# Shaping a minibinder against a bacterial transposase

Our starting design is a helical minibinder of 93 residues, lying with its second and third helices against a bacterial transposase.

The target: MNEKFIEKLYKAIIKDGIDEYKDLLGNTNLEDATDKYWEKSLDLYKSLTADNREKMLKFAELVMIDTISNIFGVLDGSTSLPEESFECKVSINGNSTENELQDTFLAYVEDIAESQQ

The starting binder: GVEELVEELVEEIREILREALEELEEELEDVDDPEEIKKKAREVFRDAKRDNQKLFNKLRHEKGVRELRKAMRKIVKAGNKELIKEFIEALKN

A model of the two together, with the target as the first chain:
């Protein structure tokens, strides 16, 4: 259950998410950007070589992976939030995840990285 | 230099895990049920990571730390006291 959930989550949020950002960054005109934060990102991307655009997207992917891993760490109890104690119990379709979401996610990420070498 | 500092911090993580595994071994002294072994291993590793979270997060991309994380996952999935002993011996080097 956890492994299949993680596989689907990685594809839907990280893999497809990066592809969507690549399309947006490659296909949005600067004059159409209404958000200053997005405008600066778009300007940076358009100023880069093709190689550096791929590096920028890879860095964004790394940040996504680290962020999702940290969220799972909080849910599993392997990461504390400041000043407060929260105990989370996560179930998927009524089945306990056994506080293994972060480890399952990182294992899947490592499997993908190894298959690409 | 920076490489020596990183090596020292990775060794600190190895020490933390060795101590956690020795604690786990004591908790498992009279435990033979593989599912109970898995549960206790998850709890010990979770607590070790939480108690040292800044260090684990700072070094999360270091190869030595990634290898340790893989070993912890293997221990939890196996529910096997002999694997725990093997890993403790591996950490002494």
């Amino acid at each position: 259950m956890n492994e299949k959930f993680i596989e689907k989550l990685y594809k839907a949020i990280i893999k497809d998410g990066i592809d969507e950002y690549k399309d947006l960054l490659g296909n949005t005109n600067l004059e159409d950007a209404t958000d200053k934060y997005w405008e600066k990102s778009l300007d940076l991307y358009k100023s880069l070589t093709a190689d550096n655009r791929e590096k920028m997207l890879k860095f964004a992917e790394l940040v996504m992976i680290d962020t999702i891993s940290n969220i799972f760490g909080v849910l599993d109890g392997s990461t504390s939030l400041p000043e407060e104690s929260f105990e989370c119990k996560v179930s998927i379709n009524g089945n306990s995840t056994e506080n293994e979401l972060q480890d399952t996610f990182l294992a899947y990420v490592e499997d993908i990285a190894e298959s690409q070498q | 230099g920076v490489e020596e500092l990183v090596e020292e911090l990775v060794e600190e993580i190895r020490e933390i895990l060795r101590e956690a595994l020795e604690e786990l071994e004591e908790e498992l002294e009279d435990v033979d049920d593989p599912e109970e072994i898995k549960k206790k291993a998850r709890e010990v590793f979770r607590d070790a990571k939480r108690d040292n979270q800044k260090l684990f997060n700072k070094l999360r991309h270091e190869k030595g730390v990634r290898e340790l994380r893989k070993a912890m996952r293997k221990i939890v999935k196996a529910g096997n006291k002999e694997l725990i002993k093997e890993f403790i011996e591996a950490l002494k080097n």

Every structure and outcome here is a computed prediction, with no measurement behind it.

The binder's second helix follows the target's Gly77–Ser80 loop and reaches its acidic Glu98, Glu100 and Asp103. The binder's next loop meets the target's Leu62 and Asp66, and its third helix rests on the target's Leu106, Ala107, Glu110 and Glu114. We build each mutant on the best design so far and compare the two.

## p.Lys49Arg/p.Arg50Tyr/p.Gln53Arg

All three binder residues touch the target's Ser78–Ser80 stretch, and Lys49 also forms a salt bridge with its Asp103. Changing them together is predicted to be strongly deleterious. No reliable pose emerges; bulkier side chains may crowd the loop, but we cannot single one out.

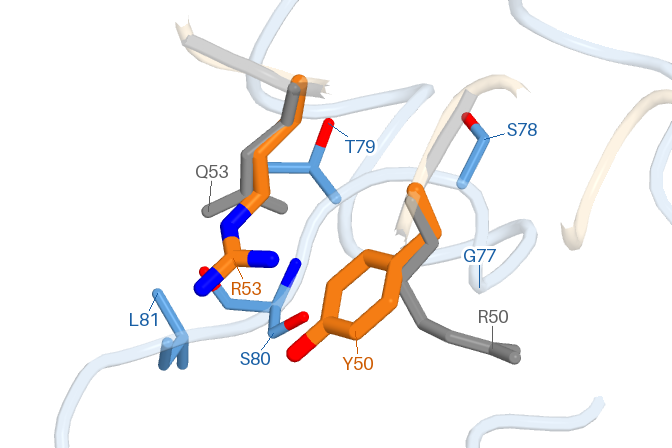
The p.Gln53Arg and p.Arg50Tyr changes are overlaid on the earlier pose beside target Gly77–Leu81, with old side chains gray, new ones orange and target residues blue. Only one of the repeated predictions is pictured each time, with dashes for its possible hydrogen bonds; some don't hold up in repeat predictions, and the text doesn't count them.

## p.Lys49His/p.Lys77Pro

Binder Lys49 pairs with target Asp103, while binder Lys77 only grazes target Glu3. This mutant is computed to be highly unfavorable, and its placement is uncertain. Histidine lacks lysine's reach and dependable charge, and proline may disrupt the third helix.

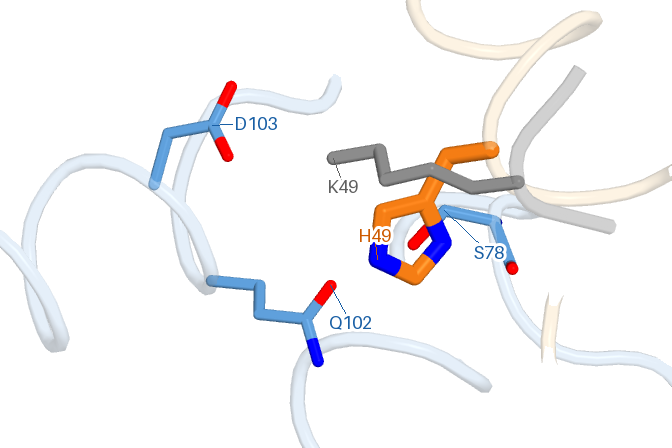
The p.Lys49His change is shown with target Ser78, Gln102 and Asp103.

## p.Arg66Lys

The binder's Arg66 brushes the target's Glu110. The swap is predicted to be neutral. Lysine keeps both the charge and the faint contact, and we stay with the starting design.

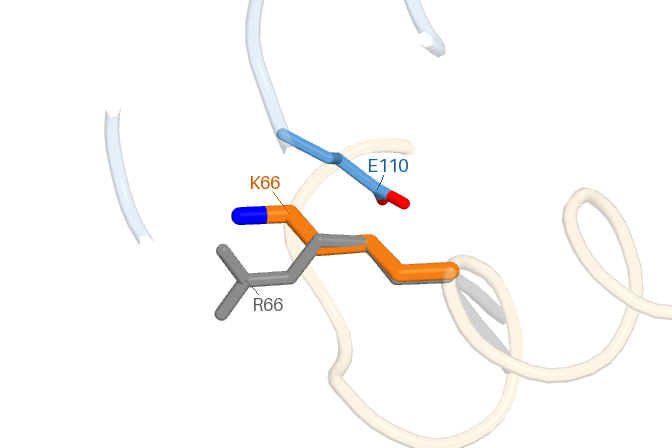
The p.Arg66Lys change appears beside target Glu110.

## p.Arg46His/p.Asn57His/p.Arg60Tyr

Binder Arg46 lies against target Gly77 and Ser78, binder Asn57 skims target Asn70, and binder Arg60 pairs with target Asp66. The combination is computed to be very unfavorable. It finds no convincing pose, perhaps because removing two arginines weakens attraction to this acidic surface.

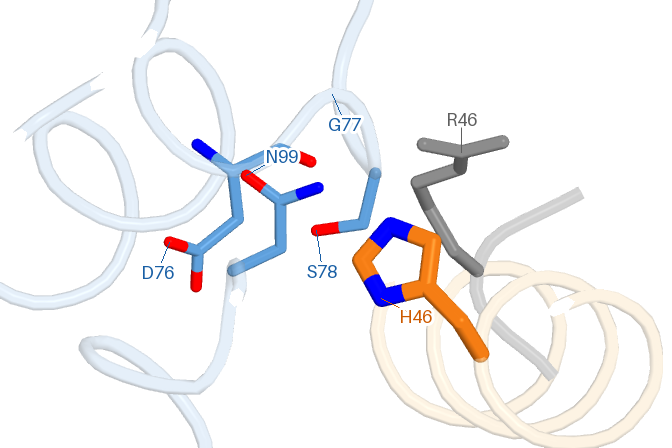
The p.Arg46His change is overlaid on the earlier pose near target Asp76, Gly77, Ser78 and Asn99.

## p.Arg42Asn

Binder Arg42 makes salt bridges with target Glu98 and Glu100. Replacing it is predicted to be neutral. Asparagine hydrogen-bonds to the Glu98 backbone, and binder Arg46 gains contact with target Asp76, which may offset the lost bridges. We keep arginine.

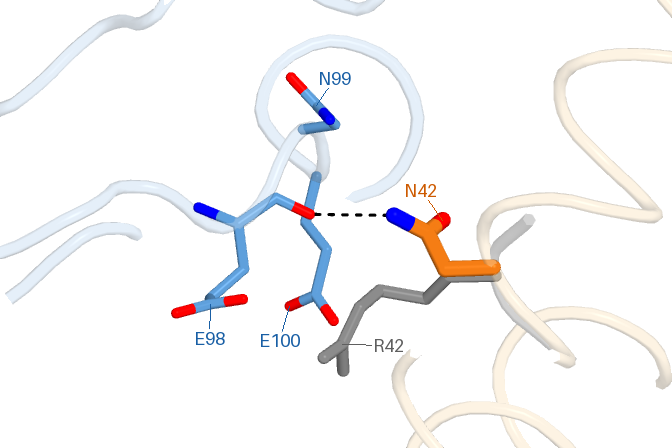
The p.Arg42Asn change is drawn with target Glu98, Asn99 and Glu100.

## p.Arg50His

Binder Arg50 rests on target Ser78, and their backbones share a hydrogen bond. Histidine here is computed to be unfavorable, leaving the pose in doubt. Since backbone bonding needs no particular side chain, arginine's length or charge probably helps seat this segment.

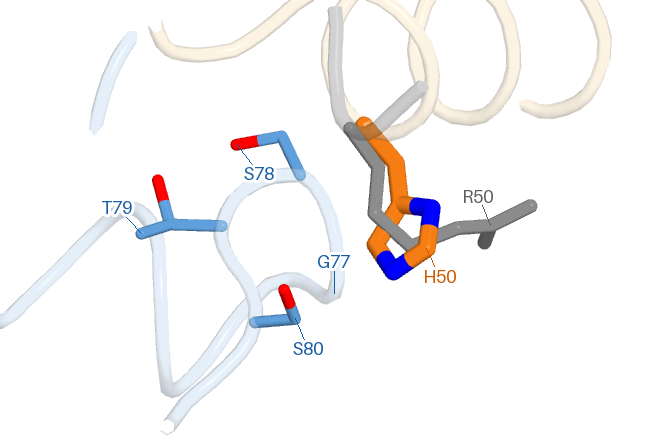
The p.Arg50His change is shown beside target Gly77–Ser80.

## p.Phe45Trp/p.Arg46Asn

Binder Phe45 has no stable target contact, and its neighbor Arg46 leans on target Gly77 and Ser78. This pair is predicted to be beneficial and becomes the best design so far.

Trp45 hydrogen-bonds to target Asp103, using a ring NH that phenylalanine lacks. Asn46 stays against Ser78 and bonds to the target's Asn99 backbone. Binder Arg42 also gains a salt bridge to Asp103, and binder Lys49 a hydrogen bond to target Gln102. This richer polar network may explain the gain, though we cannot divide the credit.

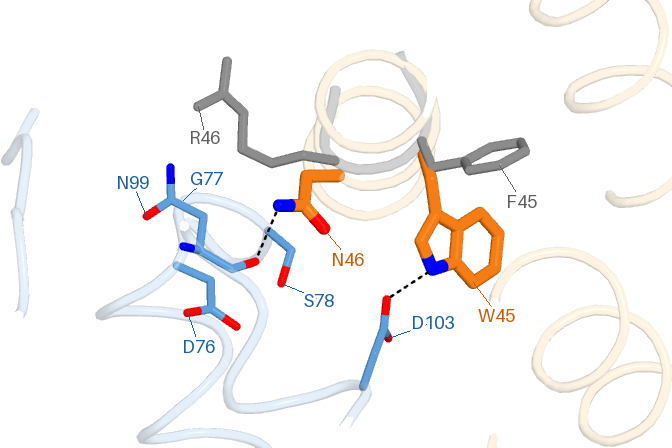
The p.Arg46Asn and p.Phe45Trp changes appear with target Asp76–Ser78, Asn99 and Asp103.

## p.Arg69Tyr

In the current design, binder Arg69 lies against target Leu106. Tyrosine is computed to be favorable, so we carry it forward. The partner is unchanged, but a broad aromatic ring probably covers leucine's hydrophobic surface better than a flexible, charged chain does.

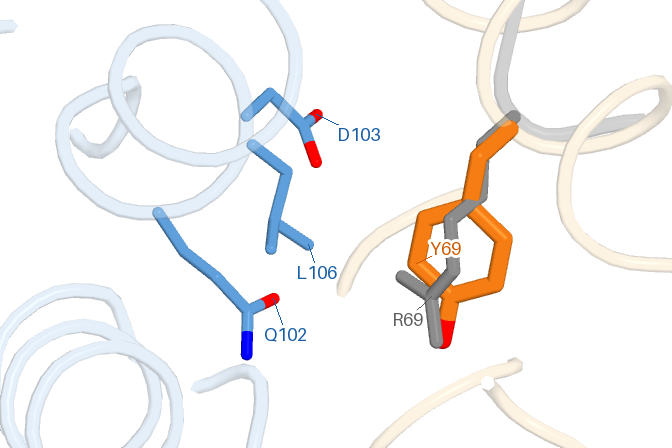
The p.Arg69Tyr change is drawn with target Gln102, Asp103 and Leu106.

## p.Asn46Arg/p.His61Gln/p.Arg66Ser

Binder Asn46 bonds to the target's Asn99 backbone, binder His61 bonds to target Asp66, and binder Arg66 now forms a salt bridge with target Glu110. The mutant is predicted to be severely deleterious. All three interactions disappear, although Arg46 touches target Gly77 and Ser78 again. Binder Arg50 also loses contacts with target Gly77, Thr79 and Ser80, so the damage may be spread widely.

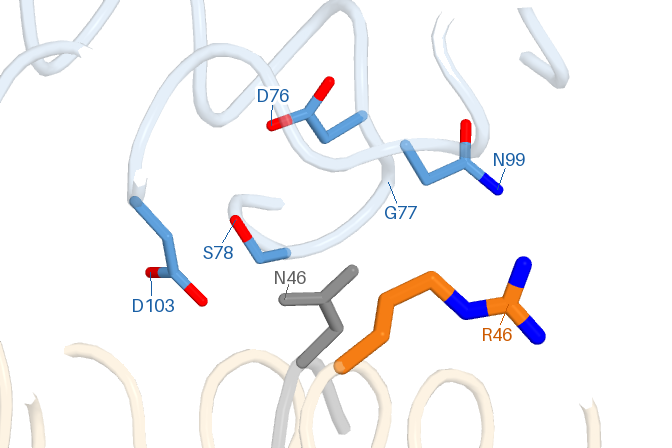
The p.Asn46Arg change is shown with target Asp76–Ser78, Asn99 and Asp103.

## p.Arg42Asn/p.Arg60Lys/p.His61Tyr

Here the binder's Arg42 pairs with target Glu100, its Arg60 touches target Leu106, and its His61 bonds to target Asp66. These changes are computed to be unfavorable.

Asn42 bonds to the target's Glu98 and Asn99 backbones, Lys60 pairs with Asp66, and Tyr61 keeps the Asp66 bond while touching target Leu62. Binder Arg73 loses a salt bridge to target Glu3. With gains and losses mixed, the contacts offer no clear explanation.

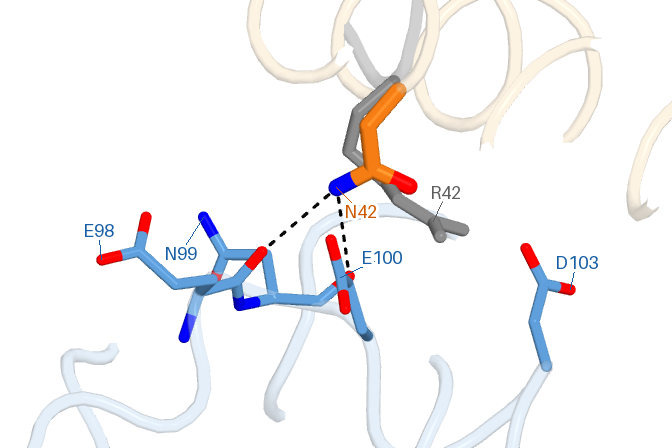
The p.Arg42Asn change appears with target Glu98–Glu100 and Asp103.

## p.Arg42Gln/p.Arg73Tyr/p.Ile84Val

Binder Arg42 pairs with target Glu100, binder Arg73 pairs with target Glu3 and touches Ala107, and binder Ile84 has no lasting target contact. Together the changes are predicted to be beneficial, and all three join the best design so far.

Gln42 nestles against target Asn99 and Glu100 and hydrogen-bonds to Asp103. Tyr73 spreads across target Asp103, Thr104 and Ala107, while Val84 stays out of contact. Closer packing plausibly outweighs the lost salt bridges, but no change is tested alone.

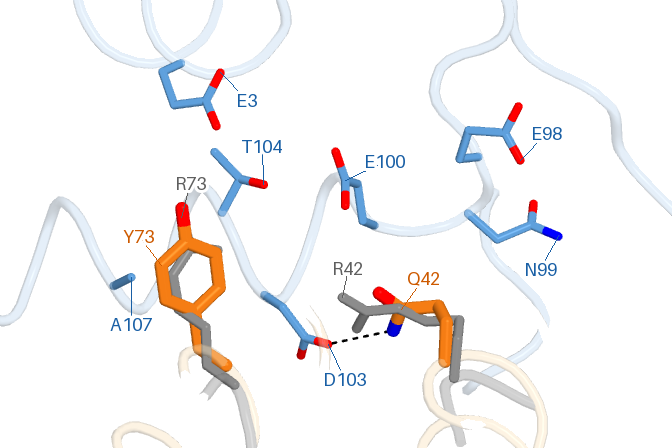
The p.Arg42Gln and p.Arg73Tyr changes are drawn with target Glu3, Glu98–Glu100, Asp103, Thr104 and Ala107.

## p.Tyr69Val

Binder Tyr69 covers target Leu106. Valine in its place is computed to be unfavorable. It hardly reaches the leucine, and binder Arg60 leaves Leu106 to pair with target Asp66. Even a new salt bridge from binder Lys70 to target Asp111 does not compensate, suggesting that position 69 needs size as well as hydrophobicity.

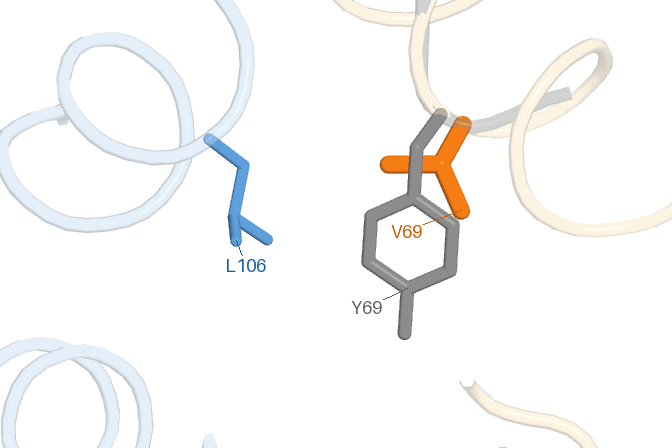
The p.Tyr69Val change is shown beside target Leu106.

## p.Trp45Gln/p.Asn57Asp/p.His61Arg

Binder Trp45 bonds to target Asp103, binder Asn57 grazes target Asn70, and binder His61 contacts target Leu62 and Asp66. This set is predicted to be strongly deleterious, with no trustworthy pose. Losing two rings and adding negative charge near an acidic surface could each contribute.

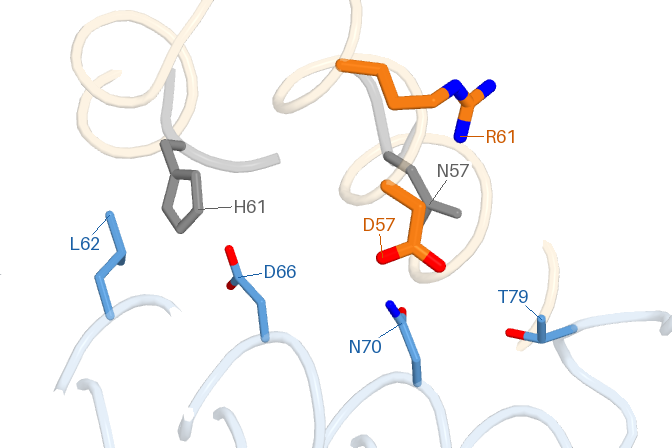
The p.His61Arg and p.Asn57Asp changes are overlaid on the earlier pose near target Leu62, Asp66, Asn70 and Thr79.

## p.Gln42Lys/p.Arg50Ile

Binder Gln42 bonds to target Asp103, while binder Arg50 runs along target Ser78–Ser80 and bonds to the Gly77 and Ser78 backbones. The pair is computed to be highly unfavorable.

Lys42 trades the Asp103 bond for salt bridges to target Glu98 and Glu100. Ile50 keeps the packing but neither hydrogen bond, and binder Asn46 lets go of target Asn99. Those lost backbone bonds may matter more than the added charge pairs.

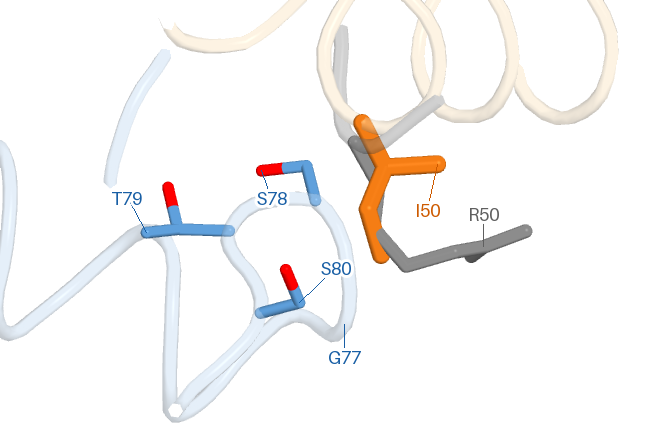
The p.Arg50Ile change appears beside target Gly77–Ser80.

## p.Lys49Asn/p.Arg66Lys

Binder Lys49 contacts target Ser78, Gln102 and Asp103, and binder Arg66 pairs with target Glu110. The result is predicted to be severely deleterious, and the pose becomes uncertain. Short, uncharged asparagine is the likelier cause, since p.Arg66Lys alone is predicted to be neutral, though in the starting design, where that salt bridge is absent.

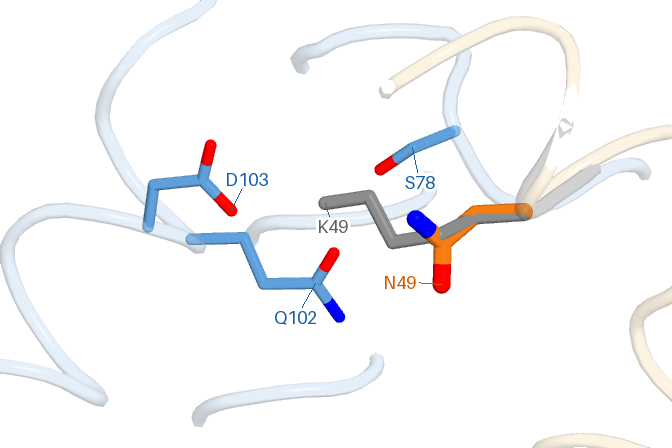
The p.Lys49Asn change is drawn with target Ser78, Gln102 and Asp103.

## p.Arg50Gln/p.Tyr73Phe

Binder Arg50 follows the target's Gly77–Ser80 loop, and binder Tyr73 covers target Asp103, Thr104 and Ala107. This mutant is computed to be unfavorable.

Phe73 keeps the same partners. Gln50 preserves both backbone bonds and gains a hydrogen bond to target Ser80, while binder Gln53 loses its bond to that side chain. Contacts so similar explain little; the missing charge or the missing hydroxyl could be responsible.

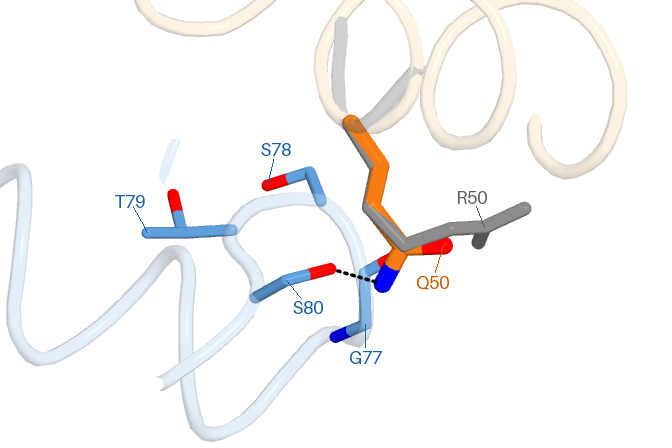
The p.Arg50Gln change is shown beside target Gly77–Ser80.

## What this target wants from a binder

The best design overall carries p.Arg42Gln/p.Phe45Trp/p.Arg46Asn/p.Arg69Tyr/p.Arg73Tyr/p.Ile84Val. Relative to the start it is computed to be much more favorable, and its interface is predicted with confidence.

The final binder: GVEELVEELVEEIREILREALEELEEELEDVDDPEEIKKKAQEVWNDAKRDNQKLFNKLRHEKGVRELYKAMYKIVKAGNKELVKEFIEALKN

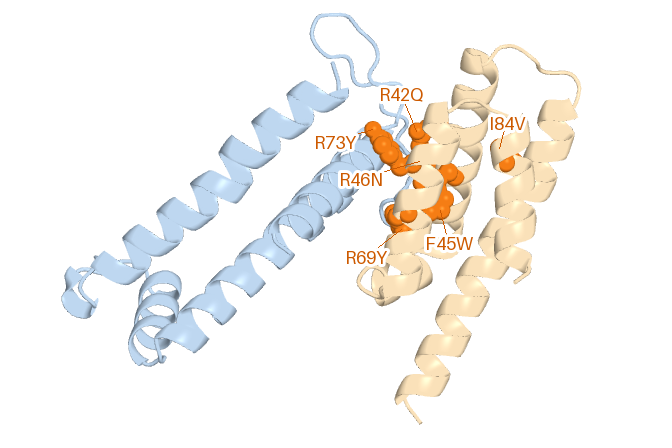
The whole final complex shows the target in pale blue, the binder in pale orange and side chains that differ from the start as orange spheres.

The predictions favor hydrogen-bond donors around the target's Asp103: binder Gln42, Trp45 and the long, positive Lys49. Along the target's Asp76–Ser80 loop, they favor a short amide at binder position 46, arginine at 50 and glutamine at 53, all bonding to backbone.

On the target's helical face, they favor large aromatic side chains, with binder Tyr69 over Leu106 and binder Tyr73 over Thr104 and Ala107. Only position 69 has support from single changes. Around these, the binder keeps Arg60 on target Leu106, His61 on target Leu62 and Asp66, and Arg66, Lys70 and Lys77 paired with target Glu110, Glu114 and Glu3, respectively.

The predictions argue against shrinking binder position 69 or replacing binder Lys49, Arg50 or His61, although most of that evidence comes from combined changes. Acidic as this target is, they give little reason to add salt bridges at the expense of close packing and backbone hydrogen bonds.